The target was a PucR C-terminal helix-turn-helix domain-containing protein from an unclassified Streptomyces.

Target sequence, possibly a single domain: MGNPDLPLPLPLPLPELGHAVLAPLLRHDEEQGAELVTTLRSYLAHDCASAATARELRLHRNSSRYRLRLIERPTGRDPDRLADRTELWPALLALEAGPAGAPPGP

Starting nanobody (VHH), numbered sequentially like the target: QVQLQESGGGLVQPGGSLRLSCAASGDISSFLLMGWYRQSPGKQRELVATIDSLGGTDHVYSVKGRFTISRENAKNAWYLQMNSLKPEDTGVYYCHAKWSIFESSWGQGTQVTVSS

Co-folded model of the target and the binder:
């Protein structure tokens, strides 16, 4: 499991796995001023329906489709492949299950 | 809402060093991405460096080799070590955290001035 193109080394706790899968996409969004994480979340939540994704995000559907194609390079995962969705969807849920509200103070 | 506060800015001569600190009101071990931005007079705020929850870092080309982002989860803080400072590094430095997929917070900024 040392190949950099493979999924994260196992075993990992679920929250750590979520961060590791999606961290490259988060960095990409920050560096490029993009919204690929939210686009991916919407796409998977709408059962991979590009038109519904575009409506939710108030985008032209070509823009939605283009954003989805950009996800593969940073993550090594294709949101149109079932095997990759089985990593992407739980990763998103793990990030959302964290302190989506304010974290506890010191 | 997570609150962020920068410190460590100041006046320094070219070639000098400063260390910026960002203190968070929440547990940074669960934050998705933490970073530093800067805004020079008359310019847009621009990204300087990021650090993720696994310790992965990235720095913009203009600061590579001179600036280093780091974090200290036990203190709920992350840092920007700035070495070999140049006049073009002058600006207001802001820390930023994406603490959930949909939520982020900015600090208020700390001034860094590099001049003789």
């Amino acid at each position: 499991m040392g190949n950099p193109d493979l999924p994260l080394p196992l075993p990992l706790p679920l929250p750590e796995l979520g961060h590791a899968v999606l961290a490259p996409l988060l960095r990409h969004d920050e560096e490029q001023g993009a919204e690929l994480v939210t686009t991916l979340r919407s796409y998977l939540a709408h059962d991979c329906a590009s038109a519904a994704t575009a409506r939710e995000l108030r985008l032209h559907r070509n823009s939605s489709r283009y954003r989805l194609r950009l996800i593969e390079r940073p993550t090594g995962r294709d949101p149109d492949r079932l095997a990759d969705r089985t990593e992407l969807w739980p990763a998103l849920l793990a990030l959302e299950a964290g302190p989506a509200g304010a974290p506890p103070g010191p | 809402q997570v609150q962020l506060q920068e410190s460590g800015g100041g006046l320094v001569q070219p070639g000098g060093s400063l260390r910026l600190s960002c203190a968070a009101s929440g547990d940074i071990s669960s934050f998705l991405l933490m970073g530093w931005y800067r805004q020079s007079p008359g310019k847009q705020r621009e990204l300087v460096a990021t650090i993720d929850s696994l310790g992965g870092t990235d720095h913009v080309y203009s600061v590579k080799g001179r600036f280093t982002i780091s974090r200290e989860n036990a203190k709920n803080a992350w840092y920007l070590q700035m070495n070999s400072l140049k006049p073009e590094d002058t600006g207001v430095y802001y820390c930023h955290a994406k603490w959930s997929i949909f939520e982020s917070s900015w600090g208020q900024g700390t001034q860094v001035t590099v001049s003789s």

All structures and binding outcomes here are predictions, with no laboratory measurements behind them.

The first design carried D58S in CDR2 and was predicted to bind more tightly than the starting nanobody. The binder's D58 had held a negative charge close to the target's E31. Serine instead hydrogen-bonded to and packed against both E31 and R27 of the target. The gain probably came from replacing a repulsion with a small, neutral hydroxyl that can partner either charge. Elsewhere, the binder's L54 gained contact with target A23, while its F102 lost contact with target T38. This design became the baseline.

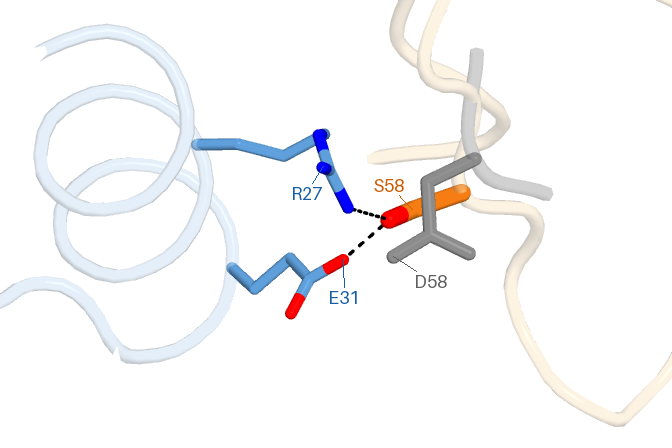
D58S beside target R27 and E31, with the old side chain in gray, the new one in orange and target residues in blue. These views use one predicted model apiece and draw its polar contacts as dashes; the text follows the consensus of the predictions, so the two can differ.

I101K, in CDR3, was computed to be strongly unfavorable. The binder's isoleucine had rested against target V37, L95 and E96, and with lysine the model could not place the nanobody reliably. Giving up a branched hydrophobic side chain for a flexible, charged one may have cost packing that, in this sequence, nothing else made up for. The baseline was kept.

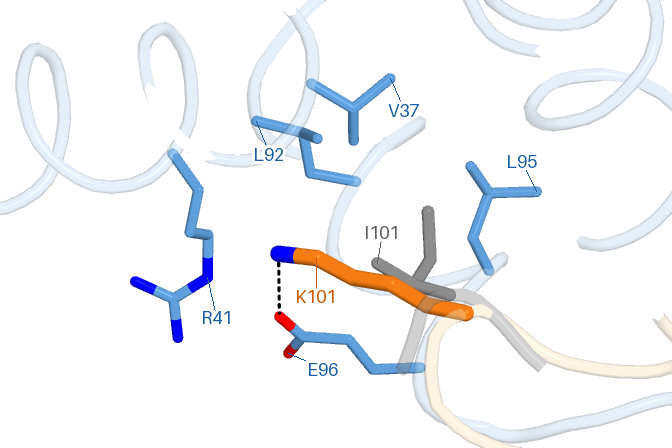
I101K with target V37, R41, L92, L95 and E96.

W99Y, also in CDR3, was predicted to be tolerated, with little change either way. The binder's tryptophan had only grazed target P99, whereas tyrosine packed against it. The binder's I101 also gained a backbone hydrogen bond to target L95, but its L54 lost contact with target A20. These small changes may have cancelled out, and the mutation was not carried forward.

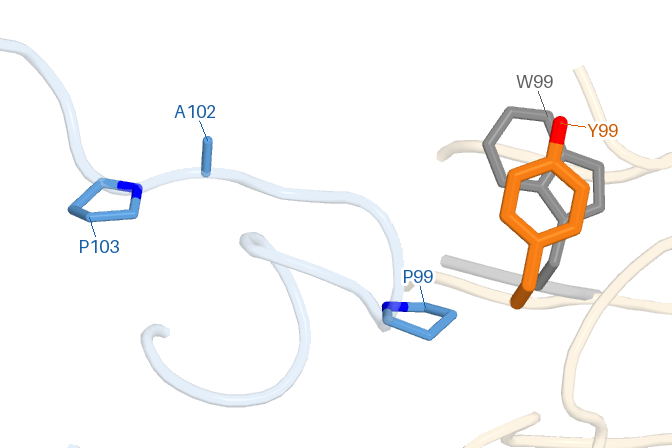
W99Y with target P99, A102 and P103.

With F31V in CDR1, predicted affinity stayed about level. Phenylalanine and valine each made only marginal contact with target H19, so the ring apparently contributed little. New backbone hydrogen bonds, from binder G56 to target R27 and from binder I101 to target L95, brought no clear benefit. The binder kept F31.

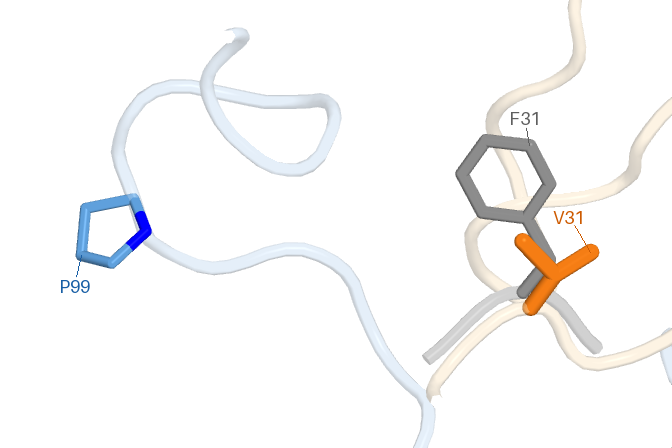
F31V near target P99.

The pair S30R+K98E was predicted to be severely damaging. In the baseline, S30 of CDR1 had lain against target P99, and K98 of CDR3 against target L26. The double mutant had no dependable docked position. Arginine could have crowded the target's loop, or glutamate could have been a poor substitute for lysine's long aliphatic stem beside a leucine, but the two effects could not be separated. Both mutations were dropped.

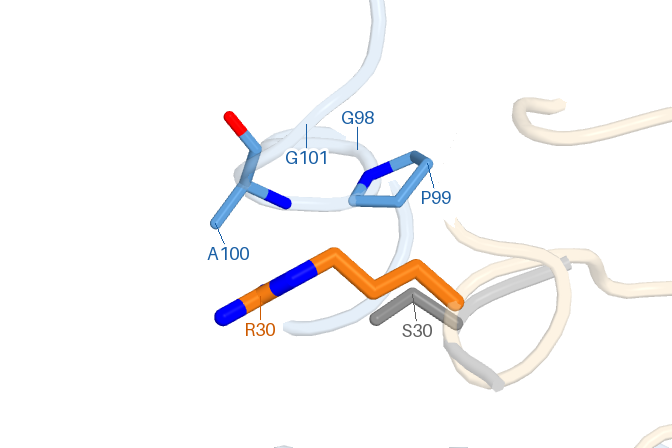
S30R overlaid on the baseline pose, with target G98, P99, A100 and G101.

E103S, in CDR3, left the modelled interface about as good as before. Neither glutamate nor serine at this binder position held a persistent contact with the target, which fits the neutral result. The backbone hydrogen bond between binder I101 and target L95 appeared again without a clear payoff, and the baseline did not change.

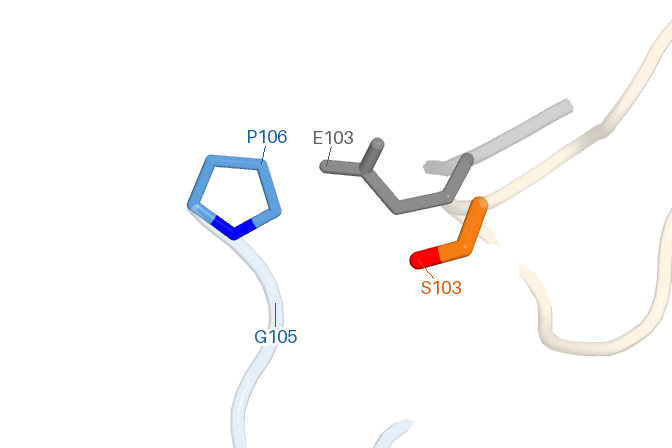
E103S near target G105 and P106.

Combining I101K+E103G was expected to enhance affinity. Where the binder's isoleucine had touched target V37, L95 and E96, lysine gave up V37, kept the other two contacts, and added a salt bridge to E96 and a backbone hydrogen bond to L95. Binder position 103 still made no stable contact. The nanobody also shifted on the target: its L32 gained contact with H19, its L54 moved from A23 to P24, its G56 backbone hydrogen-bonded to R27, and its F102 left E96.

Since I101K alone had been predicted to do serious harm, the lysine's value depended on the accompanying mutation. Glycine may have let CDR3 bend into a suitable shape, or removing the binder's nearby glutamate may have freed the lysine to pair with the target. E103G was never tried alone, so its own share was unknown. Both mutations entered the baseline.

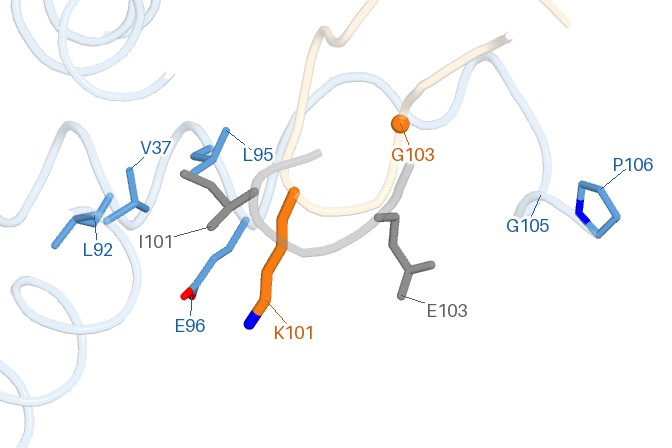
I101K+E103G with target V37, L92, L95, E96, G105 and P106.

The modelled interface deteriorated sharply with L33Y in CDR1. The binder's leucine had fitted against L26, R27 and E30 on a target helix, and the tyrosine design yielded no trustworthy arrangement of the complex. A longer, rigid ring was probably too much for this closely surrounded site. Leucine was retained.

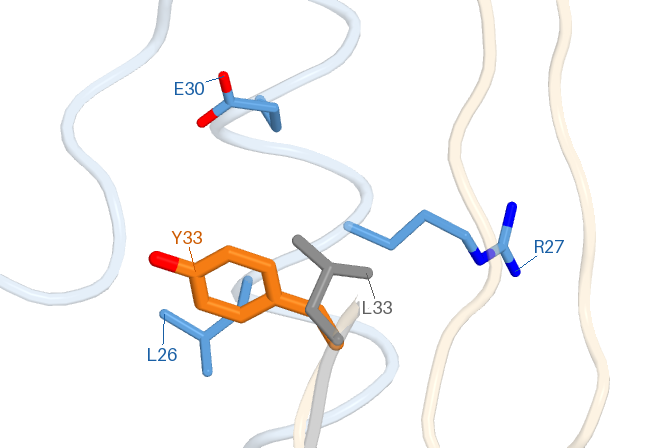
L33Y overlaid on the baseline pose, with target L26, R27 and E30.

L32I, one position earlier in CDR1, was predicted to be advantageous. The binder's leucine had contacted target H19 and L26, and isoleucine kept both while also reaching L22 and A23. The two side chains are equal in size, so branching closer to the backbone seems to have matched this largely hydrophobic helix face better. The binder's S100 also gained a hydrogen bond to the backbone of target G98, although its L54 lost contact with target H19. This design became the baseline, now carrying D58S+I101K+E103G+L32I.

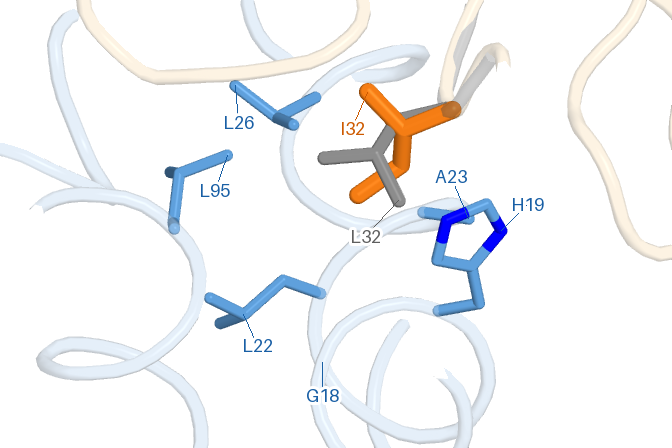
L32I with target G18, H19, L22, A23, L26 and L95.

The design with L54W+G103V was predicted to bind far more weakly. L54 in CDR2 had sat on target A20 and P24, while G103 in CDR3 had just brushed target P99 and A100. After the mutations, the nanobody did not settle convincingly anywhere. Tryptophan may have been too bulky against the helix, or valine may have restricted a CDR3 shape that glycine allowed. Neither could be blamed individually, and neither was kept.

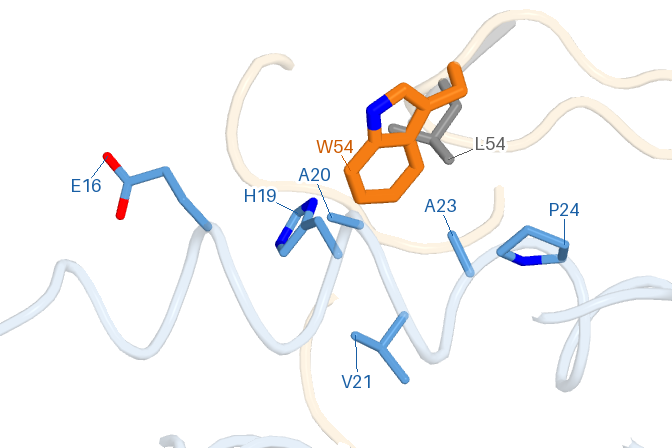
L54W overlaid on the baseline pose, with target H19, A20, A23 and P24 among the surrounding residues.

W99L was expected to reduce affinity greatly. By this stage the binder's W99 was no longer peripheral: it lay along the target's loop from P99 to P103 and hydrogen-bonded to the backbone of P99 and G101. With leucine, the binding position became uncertain. Leucine offers neither a broad ring face for prolines nor a side-chain hydrogen-bond donor, which plausibly explains the loss. Tyrosine has both, although it had been tolerated in an earlier pose that used this position much less. Tryptophan stayed.

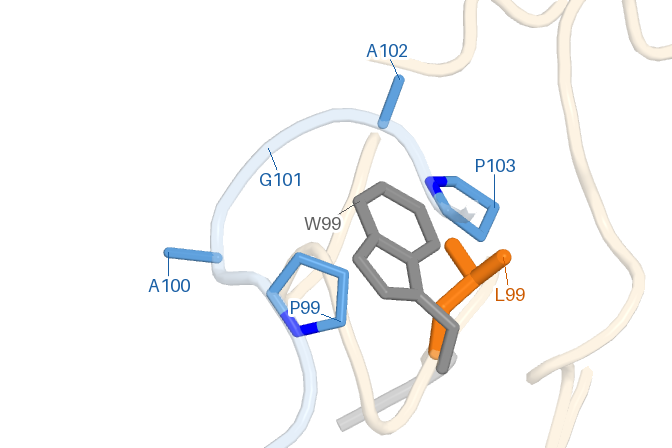
W99L overlaid on the baseline pose, with the target loop from P99 to P103.

For G56D in CDR2, the computed result was highly unfavorable. The binder's glycine had hydrogen-bonded to target R27 through its backbone, and the aspartate design could not be docked with confidence. An acid near arginine might seem attractive, but the turn may need a backbone shape that glycine adopts most easily. The mutation was discarded.

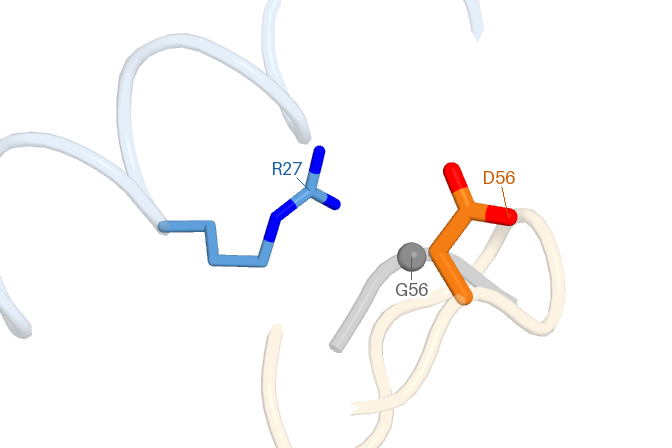
G56D beside target R27.

S58Y was predicted to weaken binding substantially. The binder's serine had hydrogen-bonded to target R27 and E31, whereas no credible complex emerged with tyrosine. Tyrosine also carries a hydroxyl, but holds it much farther out on a large ring. Taken with the starting aspartate, this suggested a site suited to a side chain that is both small and uncharged. S58 remained in the baseline.

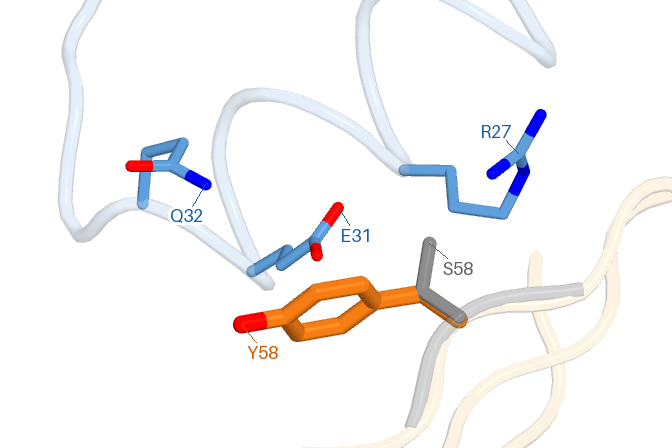
S58Y overlaid on the baseline pose, with target R27, E31 and Q32.

With S30D+G56R, the modelled interface deteriorated badly. The binder's S30 now rested on target P103, and its G56 supplied the backbone bond to target R27. The mutated nanobody's placement was unresolved. Arginine would bring a like charge toward R27, but aspartate had also fared poorly at position 56, so loss of glycine is an explanation that fits both. S30D could have contributed as well, and the pair was not adopted.

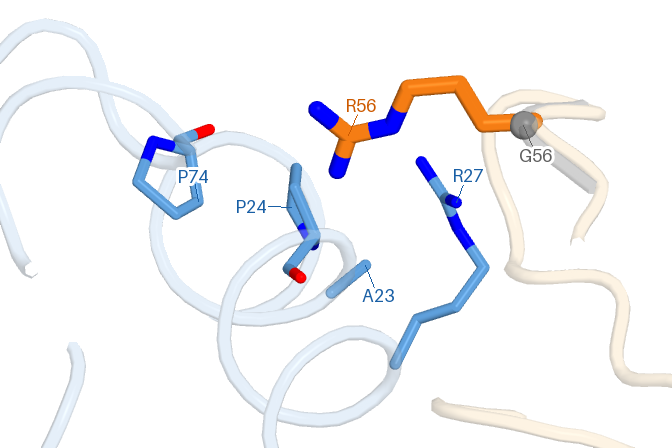
G56R overlaid on the baseline pose, with target A23, P24, R27 and P74.

D52V, in CDR2, was predicted to be very damaging. The binder's aspartate had packed against target A23 and R27 and formed a salt bridge with the arginine. The valine design gave no reliable binding geometry. Although similar in size, valine cannot pair with a charge, so the salt bridge was probably an important anchor. D52 was kept.

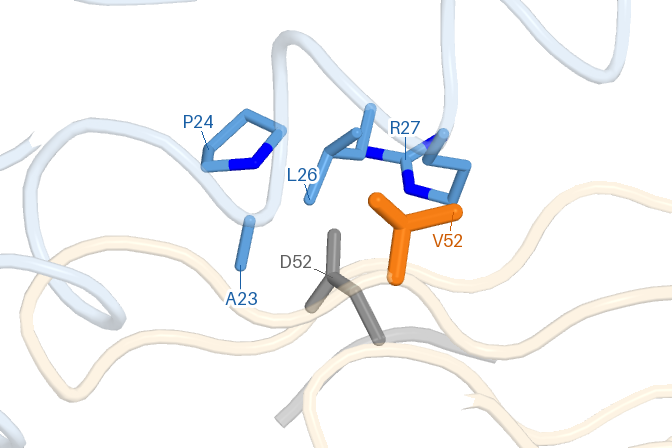
D52V overlaid on the baseline pose, with target A23, P24, L26 and R27.

S104M, in CDR3, was predicted to make the nanobody bind much more weakly. The binder's serine had made only glancing contact with target A100, and methionine made no lasting contact at all. The losses appeared at the binder's W99, which gave up its hydrogen bond to the backbone of target P99 and its packing on target G101 and P103. Methionine may have disturbed how CDR3 presented the tryptophan, though the contacts did not show how. The baseline stood.

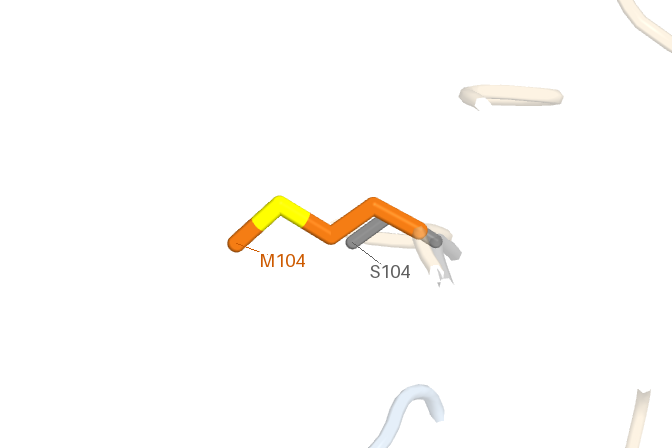
S104M, with no target residue near enough to be drawn.

The best design overall was therefore L32I+D58S+I101K+E103G. It was predicted to bind far more tightly than the starting nanobody, with moderate confidence in the modelled interface.

Final sequence: QVQLQESGGGLVQPGGSLRLSCAASGDISSFILMGWYRQSPGKQRELVATIDSLGGTSHVYSVKGRFTISRENAKNAWYLQMNSLKPEDTGVYYCHAKWSKFGSSWGQGTQVTVSS

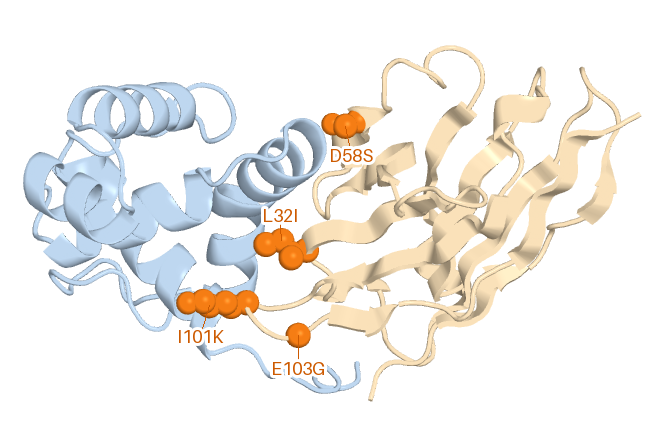
The whole final complex, with the target in pale blue, the binder in pale orange and side chains that differ from the start as orange spheres.

For this target, the predictions favored a binder that covers the helical surface from H19 to E31 with compact hydrophobic side chains and well-placed polar ones. On the binder, that meant isoleucine at 32 against target H19, L22, A23 and L26, and leucine at 33 against target L26, R27 and E30. Target R27 was best served by an acid at binder position 52, the backbone of a glycine at 56, and a small neutral hydroxyl at 58 that also reached target E31. The binder's Y37 and S53 added hydrogen bonds to target E30 and H19, respectively, though neither was varied.

In CDR3, the predictions favored a large aromatic hydrogen-bond donor at 99 along the target's P99 to P103 loop, supported by binder S100. Lysine at 101 paired with target E96, but was favored only together with glycine at 103. The modelled results argued against a bulky ring at binder position 33 or 58, an acid facing target E31, and removing the acid at 52, the glycine at 56 or the ring at 99. They also cautioned against enlarging binder S104, which appeared to matter despite having almost no contact of its own.